A binder for this site on Arabidopsis thaliana auxin-binding protein 1 faces a mixed surface: aromatic and aliphatic side chains lie among positive charges and exposed backbone groups. Covering the oily parts risks burying the polar ones without partners. All structures and binding effects described here are computed, and none has been measured in a laboratory.

Target sequence: APCPINGLPIVRNISDLPQDNYGRPGLSHMTVAGSVLHGMKEVEIWLQTFAPGSETPIHRHSCEEVFVVLKGSGTLYLAETHGNFPGKPIEFPIFANSTIHIPINDAHQVKNTGHEDLQVLVIISRPPIKIFIYEDWFMPHTAARLKFPYYWDEQCIQESQKDEL

The starting minibinder, 82 residues long: GVLEKFIEKAEKLLAKRGKTYENATVEDVAAVRAEFSDEELEKAQFAIEENPEFDALEKNDPPKFKFLQGLVSGNIEDYKEN

In silico complex, binder last:
Amino acid sequence: APCPINGLPIVRNISDLPQDNYGRPGLSHMTVAGSVLHGMKEVEIWLQTFAPGSETPIHRHSCEEVFVVLKGSGTLYLAETHGNFPGKPIEFPIFANSTIHIPINDAHQVKNTGHEDLQVLVIISRPPIKIFIYEDWFMPHTAARLKFPYYWDEQCIQESQKDEL
Amino acid sequence: GVLEKFIEKAEKLLAKRGKTYENATVEDVAAVRAEFSDEELEKAQFAIEENPEFDALEKNDPPKFKFLQGLVSGNIEDYKEN
């Protein structure tokens, strides 16, 4: 689907939003309100669906993150930020109507450990996200990879930077 | 603060190698990074995450932005010349 005009239309049906897996088998992502696509300055909102067994990277960021499980079930893995590496995570079961507040800078991962699609509505602050990505929970913080700027809709950056005609 | 001191040290080390942000190579990033302790690098990572001045460098000074990212990322191969 084409990249929408930045900031318009104000009212959008979720079924009309671009959907992509961005090269990640088992993921479906929609940018509900994005900085590139819609001109959002302070927050982004995503709708993400994970097939059984799919997972996010182990990662941390200083932006605030909240998500609400809309359907399905899975596991949140969370490690407090202290010491030289994240350490063994605490596991939290998550399911429909769960609401999750990720403490800033804590390493976390979401995995669909259930048998049906896990769908989450995600809100993050201060886009674009600065993400440090870990290969495992015992990787030193200095070894984590920085990804910044991070845009789900990179192909639309040209469109949002051009003057409108 | 922490970010300013990190940048000041990085610039001095790069200058000792006879380089600028514009002509720095992967070898320069590696050599400069090696002069920082793990504690210094960790503090720099968190400072970069929390400081919007770093965000502005992408537009205002892309070579500096790239070099500083190379210093704090665990995968130096992500750094590319120009």
């Amino acid at each position: 689907a084409p990249c929408p005009i930045n900031g318009l239309p104000i009212v959008r049906n979720i079924s009309d939003l671009p959907q992509d897996n961005y090269g990640r088998p088992g993921l479906s992502h929609m940018t509900v309100a994005g900085s590139v696509l819609h001109g959002m300055k302070e927050v982004e909102i995503w709708l993400q669906t994970f097939a059984p067994g799919s997972e996010t990277p182990i990662h941390r960021h200083s932006c605030e993150e909240v998500f609400v499980v809309l359907k399905g079930s899975g596991t949140l893995y969370l490690a407090e930020t202290h010491g030289n590496f994240p350490g063994k995570p605490i596991e939290f079961p998550i399911f429909a109507n769960s609401t999750i507040h990720i403490p800033i800078n804590d390493a976390h991962q979401v995995k669909n450990t259930g048998h049906e699609d896990l769908q989450v509505l995600v809100i993050i602050s201060r886009p674009p996200i600065k993400i440090f990505i870990y290969e495992d929970w015992f990787m030193p913080h200095t070894a984590a990879r920085l990804k910044f700027p991070y845009y789900w809709d990179e192909q639309c950056i040209q469109e949002s930077q051009k003057d409108e005609l | 603060g922490v970010l300013e001191k990190f940048i000041e040290k990085a610039e001095k080390l790069l200058a000792k190698r006879g380089k600028t942000y514009e002509n720095a190579t992967v070898e320069d990033v590696a050599a400069v990074r090696a002069e920082f302790s793990d504690e210094e690098l960790e503090k720099a990572q968190f400072a970069i995450e929390e400081n919007p001045e770093f965000d502005a460098l992408e537009k205002n000074d892309p070579p500096k932005f790239k070099f500083l990212q190379g210093l704090v990322s665990g995968n130096i191969e992500d750094y590319k010349e120009n």

In the binder's third helix, Leu41 and Glu42 rest on target Thr142 and His141, respectively, while Gln45, Phe46 and Glu49 gather around target Arg60. Further along, binder Phe54 and Phe65 meet target Phe148, and binder Asp55 and Asp78 pair with target Lys130 and Arg145. Each variant is compared with its parent, the best design up to that point.

The variant p.Glu42Lys + p.Glu50Pro is predicted to weaken binding, though with some doubt. Lys42 trades packing against target His141 for a hydrogen bond to target Asn84, while position 50 stays at the fringe of the interface. Either the charge reversal or a proline straining the third helix could be responsible.

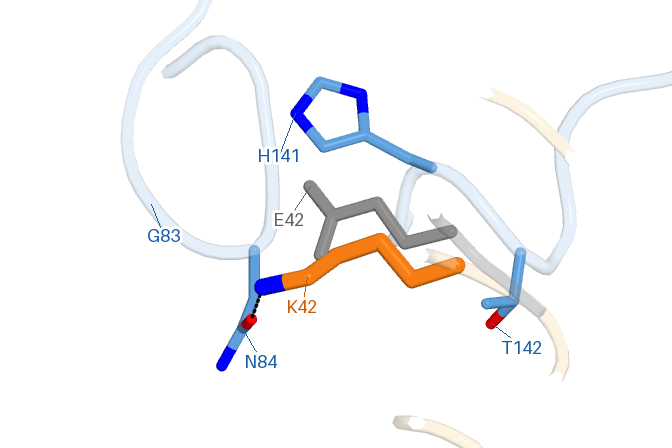
Binder p.Glu42Lys near target Asn84 and His141, with the old side chain gray, the new one orange and target residues blue. In every panel, a dashed line is a polar contact in that particular model; some don't hold up in repeat predictions, and the text doesn't count them.

With p.Leu41Ser + p.Gln69Tyr + p.Ser73Phe, binding is predicted to weaken greatly. In the parent, Leu41 covers target Thr142, Gln69 lies against target Leu146, and Ser73 hydrogen-bonds to that leucine's backbone. The variant cannot be placed reliably on the target, so lost packing and crowding by the new rings are only possible explanations.

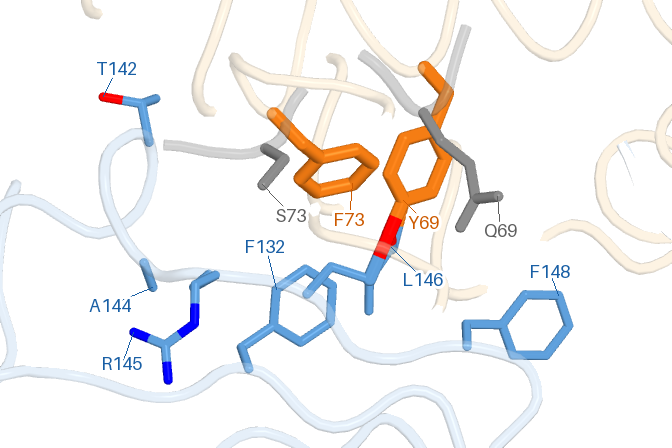
Binder p.Gln69Tyr + p.Ser73Phe with target Phe132, Leu146 and Phe148.

The mutation p.Glu42Asp is predicted to weaken binding. Glu42 packs against target His141, whereas Asp42 here only grazes it and target Thr142. Since the charge is unchanged, the shorter reach probably makes a poorer fit. The starting design remains the parent.

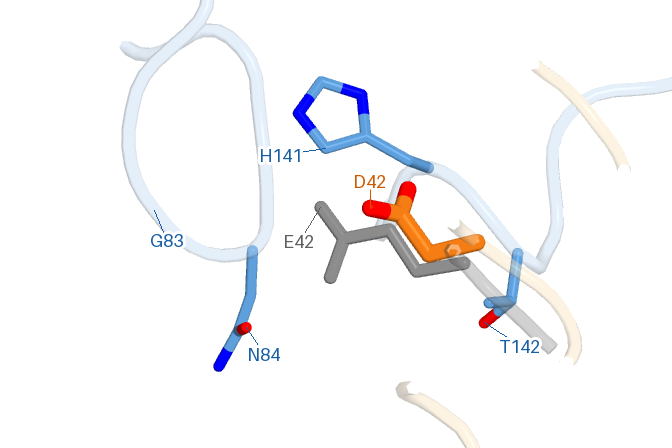
Binder p.Glu42Asp beside target Asn84, His141 and Thr142.

Combining p.Phe46Tyr + p.Glu49His is predicted to weaken binding severely. The parent's Phe46 touches target Arg60, Thr81 and Asn105, and its Glu49 forms a salt bridge with target Arg60 and hydrogen bonds with target Ser62. The new polar rings may fit this patch poorly, but there is no dependable bound structure to show how.

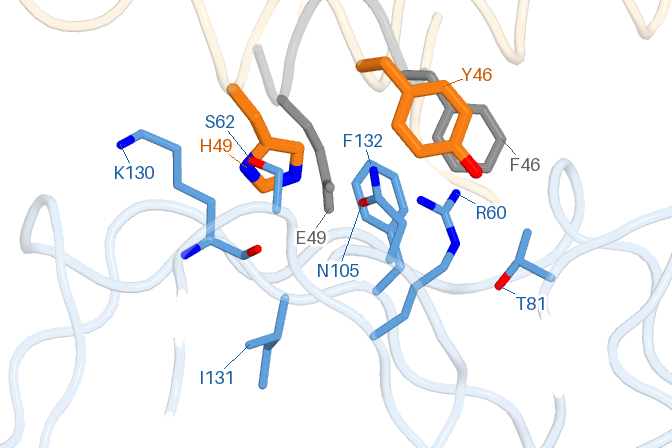
Binder p.Phe46Tyr + p.Glu49His among target Arg60, Ser62, Asn105 and Phe132.

The pair p.Gln45His + p.Phe46Gln is predicted to weaken binding by a wide margin. Binder Gln45 normally lies on target Phe132 while hydrogen-bonding to target Arg60 and the His141 backbone. Histidine may not reproduce that geometry, and glutamine at 46 removes an aromatic surface. The variant's placement is too uncertain to reveal new contacts.

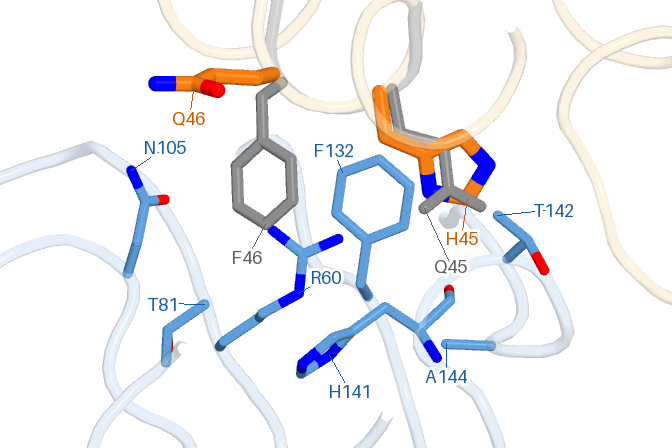
Binder p.Gln45His + p.Phe46Gln with target Arg60, Asn105, Phe132 and His141.

The variant p.Ile48Val + p.Glu49Phe + p.Gln69Glu is predicted to strengthen binding and becomes the parent. Phe49 gives up the salt bridge to target Arg60, but keeps contact with target His61, Ser62 and Phe132 and adds Asn105 and Lys130. Binder Val48 remains marginal, and Glu69 draws back from target Leu146. A broad ring plausibly fills the patch better than a carboxylate and costs less to remove from water, although its share of the gain is not isolated.

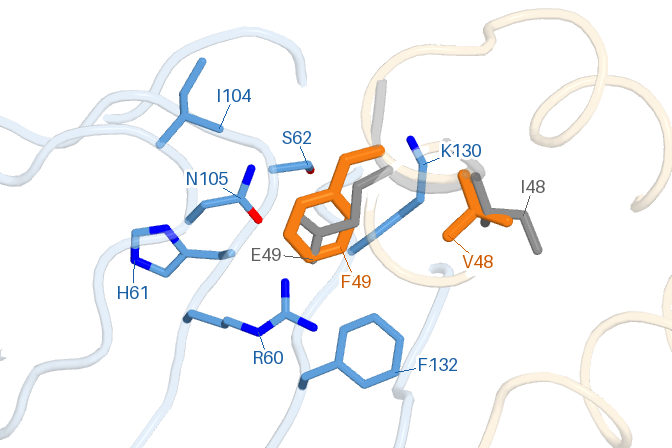
Binder p.Ile48Val + p.Glu49Phe with target His61, Ser62, Asn105, Lys130 and Phe132.

With p.Glu58Gln + p.Val72Ile, binding is predicted to strengthen, and both mutations are kept. Gln58, in the binder's fourth helix, sheds a charge but still touches target Pro149. Ile72, in the fifth, rests on target Phe132, which valine hardly reaches. The added nonpolar contact may help, but either mutation could contribute.

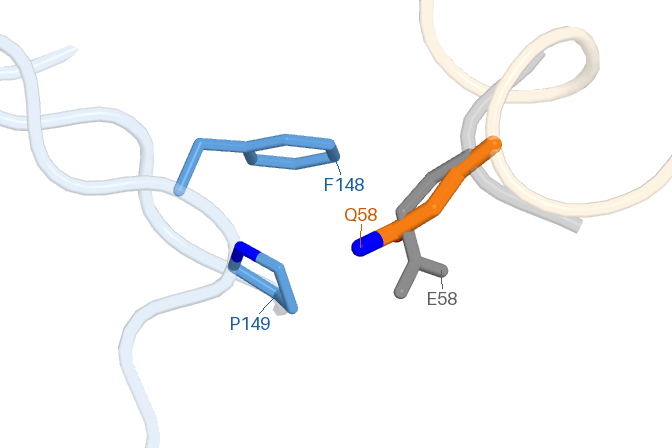
Binder p.Glu58Gln next to target Phe148 and Pro149.

The mutation p.Glu50Asp is predicted to leave binding essentially unchanged and is not kept. Asp50 forms a salt bridge with target Arg126, where the parent's Glu50 has no lasting partner. Elsewhere, binder Phe46 gains packing while Gln45 loses its hydrogen bond to target Arg60, so gains and losses may cancel.

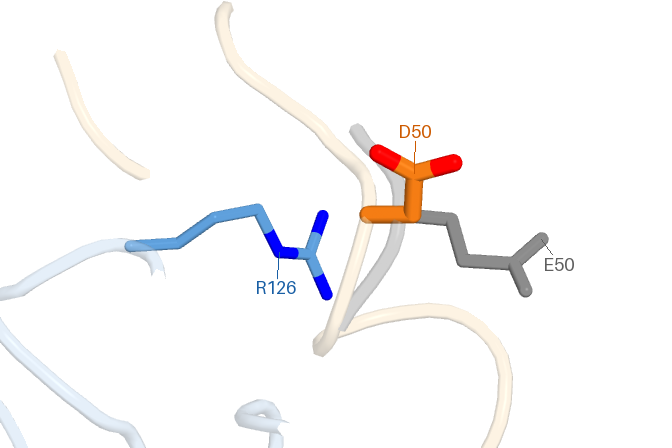
Binder p.Glu50Asp and target Arg126.

For p.Val26Ile + p.Glu50Asp, predicted binding stays about level, and the parent stands. Position 26, in the binder's second helix, makes no persistent target contact with either side chain. Asp50 again pairs with target Arg126, suggesting that this ion pair brings little net benefit, perhaps because water competes for both charges.

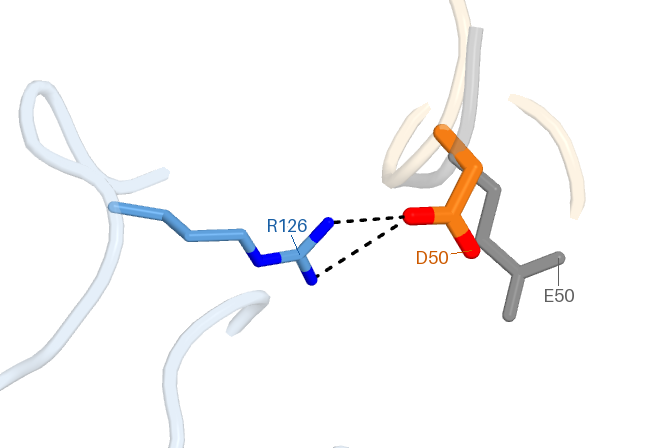
Target Arg126 with the binder mutation p.Glu50Asp.

Introducing p.Phe49Gln + p.Ser73Trp is predicted to weaken binding sharply, and no trustworthy complex emerges. The variant removes the ring lying against target His61 and Phe132 and puts a bulky indole in the loop where serine bonds to the backbone of target Leu146. Either change could disrupt the fit.

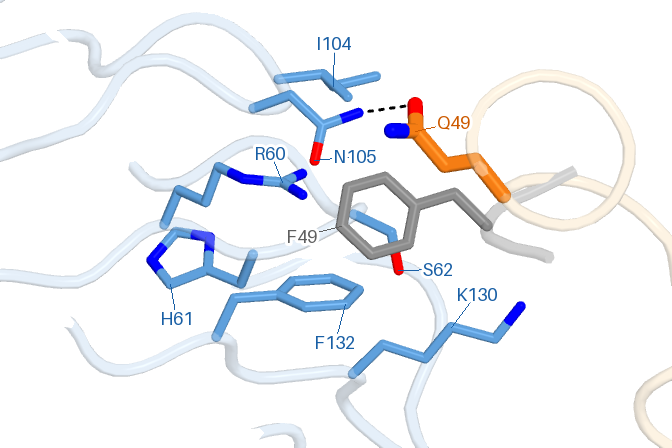
Binder p.Phe49Gln among target His61, Ser62, Lys130 and Phe132.

The pair p.Glu42Asp + p.Gln45Phe is predicted to weaken binding greatly. It shortens the side chain resting on target His141 and Thr142 and removes the amide that links target Arg60 to the His141 backbone. Losing those hydrogen bonds is a plausible cause, though the new arrangement cannot be modelled reliably.

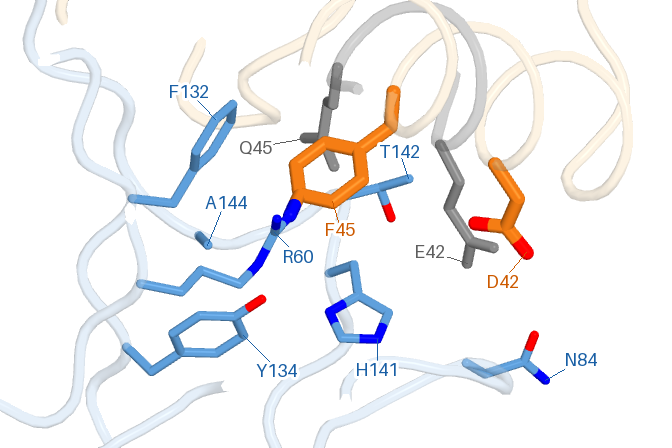
Binder p.Glu42Asp + p.Gln45Phe with target Arg60, Phe132, His141 and Thr142.

The pair p.Glu42Asp + p.Val48Leu is predicted to strengthen binding slightly and is carried forward. Asp42 retains contact with target His141 but loses Thr142. Where Val48 offers a backbone hydrogen bond to target Lys130, Leu48 packs against both that lysine and target Phe132. Since Asp42 alone is unfavorable in the starting design, leucine's longer nonpolar reach is the likelier benefit.

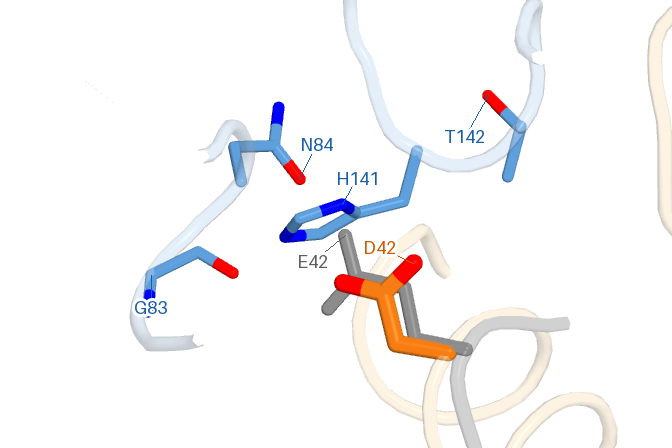
Binder p.Glu42Asp with target Gly83, Asn84, His141 and Thr142.

With p.Gln45Phe + p.Leu48Ile, binding is predicted to weaken drastically. Phe45 touches target Arg60, Phe132 and His141 but loses glutamine's hydrogen bonds. Ile48 stays on target Lys130 and exchanges target Phe132 for Leu146. Covering polar groups without satisfying them probably carries a cost, although the change at 48 may add to it.

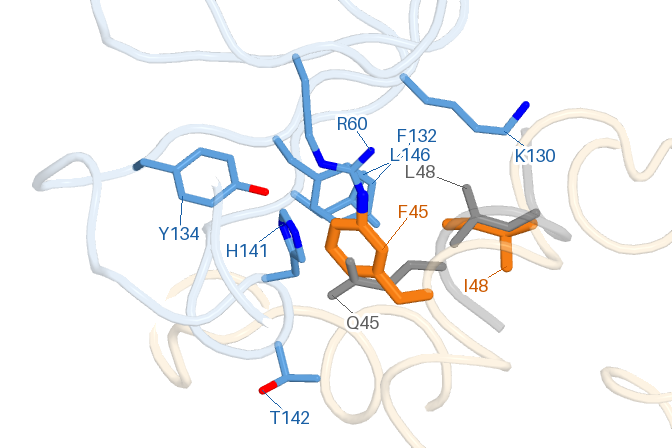
Binder p.Gln45Phe + p.Leu48Ile with target Arg60, Lys130, Phe132 and His141.

The variant p.Glu69Trp + p.Gly74Asp is predicted to weaken binding severely. Trp69 gains packing on target Phe132 and Leu146, but the binder shifts position. In its sixth helix, the Gly74 backbone normally bonds to target Thr142, Ala144 and Arg145; of these bonds, Asp74 keeps only the one to Thr142. A side chain here may prevent the backbones from approaching closely, though tryptophan could also drive the shift.

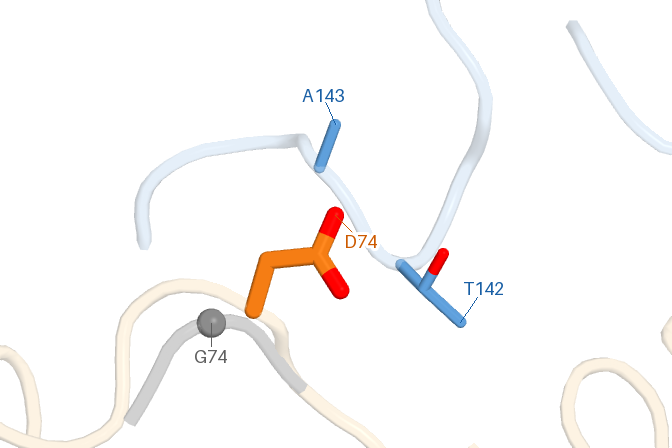
Binder p.Gly74Asp near target Thr142 and Ala143, with the parent superimposed on the variant's pose.

Together, p.Gln45Phe + p.Asp55Leu + p.Glu69Leu are predicted to weaken binding greatly, leaving no credible bound arrangement. Nonpolar side chains can replace neither the hydrogen bonds of binder Gln45 nor the salt bridge from Asp55 to target Lys130. Those losses seem more important than that of binder Glu69, which only brushes target Leu146.

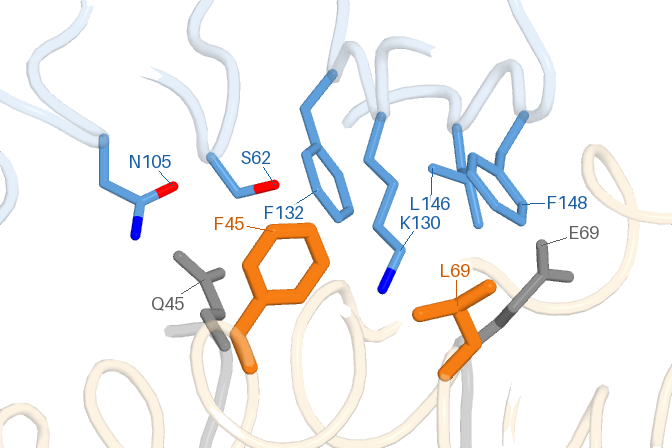
Binder p.Gln45Phe + p.Glu69Leu with target Lys130, Phe132 and Leu146, the parent overlaid on the variant's pose.

The mutation p.Asp42Glu is predicted to strengthen binding slightly and is kept. Both side chains rest on target His141, and the contacts do not explain the gain. The result agrees with the earlier preference for glutamate and supports binder Leu48 as the helpful half of p.Glu42Asp + p.Val48Leu.

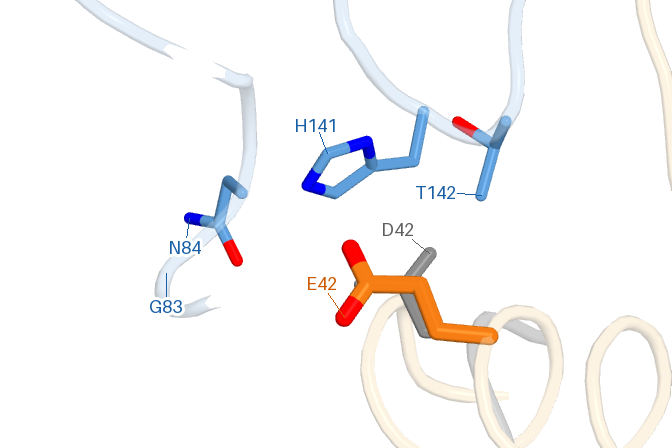
Binder p.Asp42Glu beside target Asn84, His141 and Thr142.

This is the best design overall. It carries p.Ile48Leu + p.Glu49Phe + p.Glu58Gln + p.Gln69Glu + p.Val72Ile, has a confidently modelled interface, and is predicted to bind far more strongly than the starting design.

Final sequence: GVLEKFIEKAEKLLAKRGKTYENATVEDVAAVRAEFSDEELEKAQFALFENPEFDALQKNDPPKFKFLEGLISGNIEDYKEN

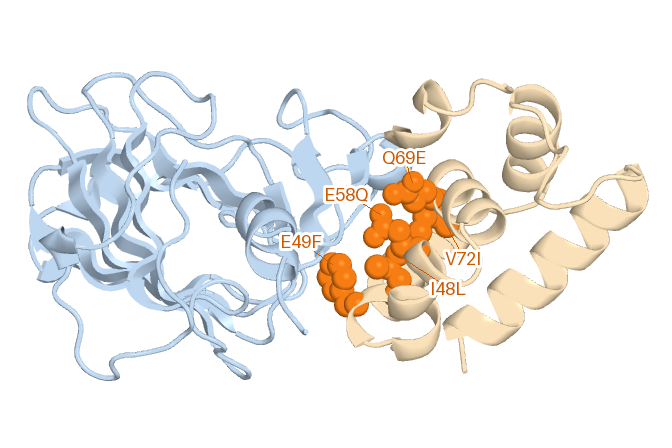
The final complex, with the target pale blue, the binder pale orange and side chains that differ from the start as orange spheres.

The predictions favor a binder whose third helix combines nonpolar packing with well-placed polar groups. That means phenylalanine at 49 against target His61, Ser62, Ile104, Asn105 and Phe132, leucine at 48 along target Lys130, and glutamate rather than aspartate at 42 beside target His141. Glutamine at 45 supplies hydrogen bonds to target Arg60 and the His141 backbone, while position 50 accepts either acidic residue.

Beyond that helix, the favored design keeps Gly74 close to the target backbone, Arg33 bonded to the backbone of target Thr142, Phe65 on target Phe148, and Asp55 and Asp78 opposite target Lys130 and Arg145. Binder Gln58, Glu69 and Ile72 accompany predicted gains but are not prominent in the final interface. The predictions argue against rings at binder positions 45 and 73, more polar replacements for Phe46, and aspartate in place of Gly74, although each of these warnings comes from combined mutations. On this surface, extra packing appears most useful when the hydrogen bonds from binder positions 45 and 74 stay intact.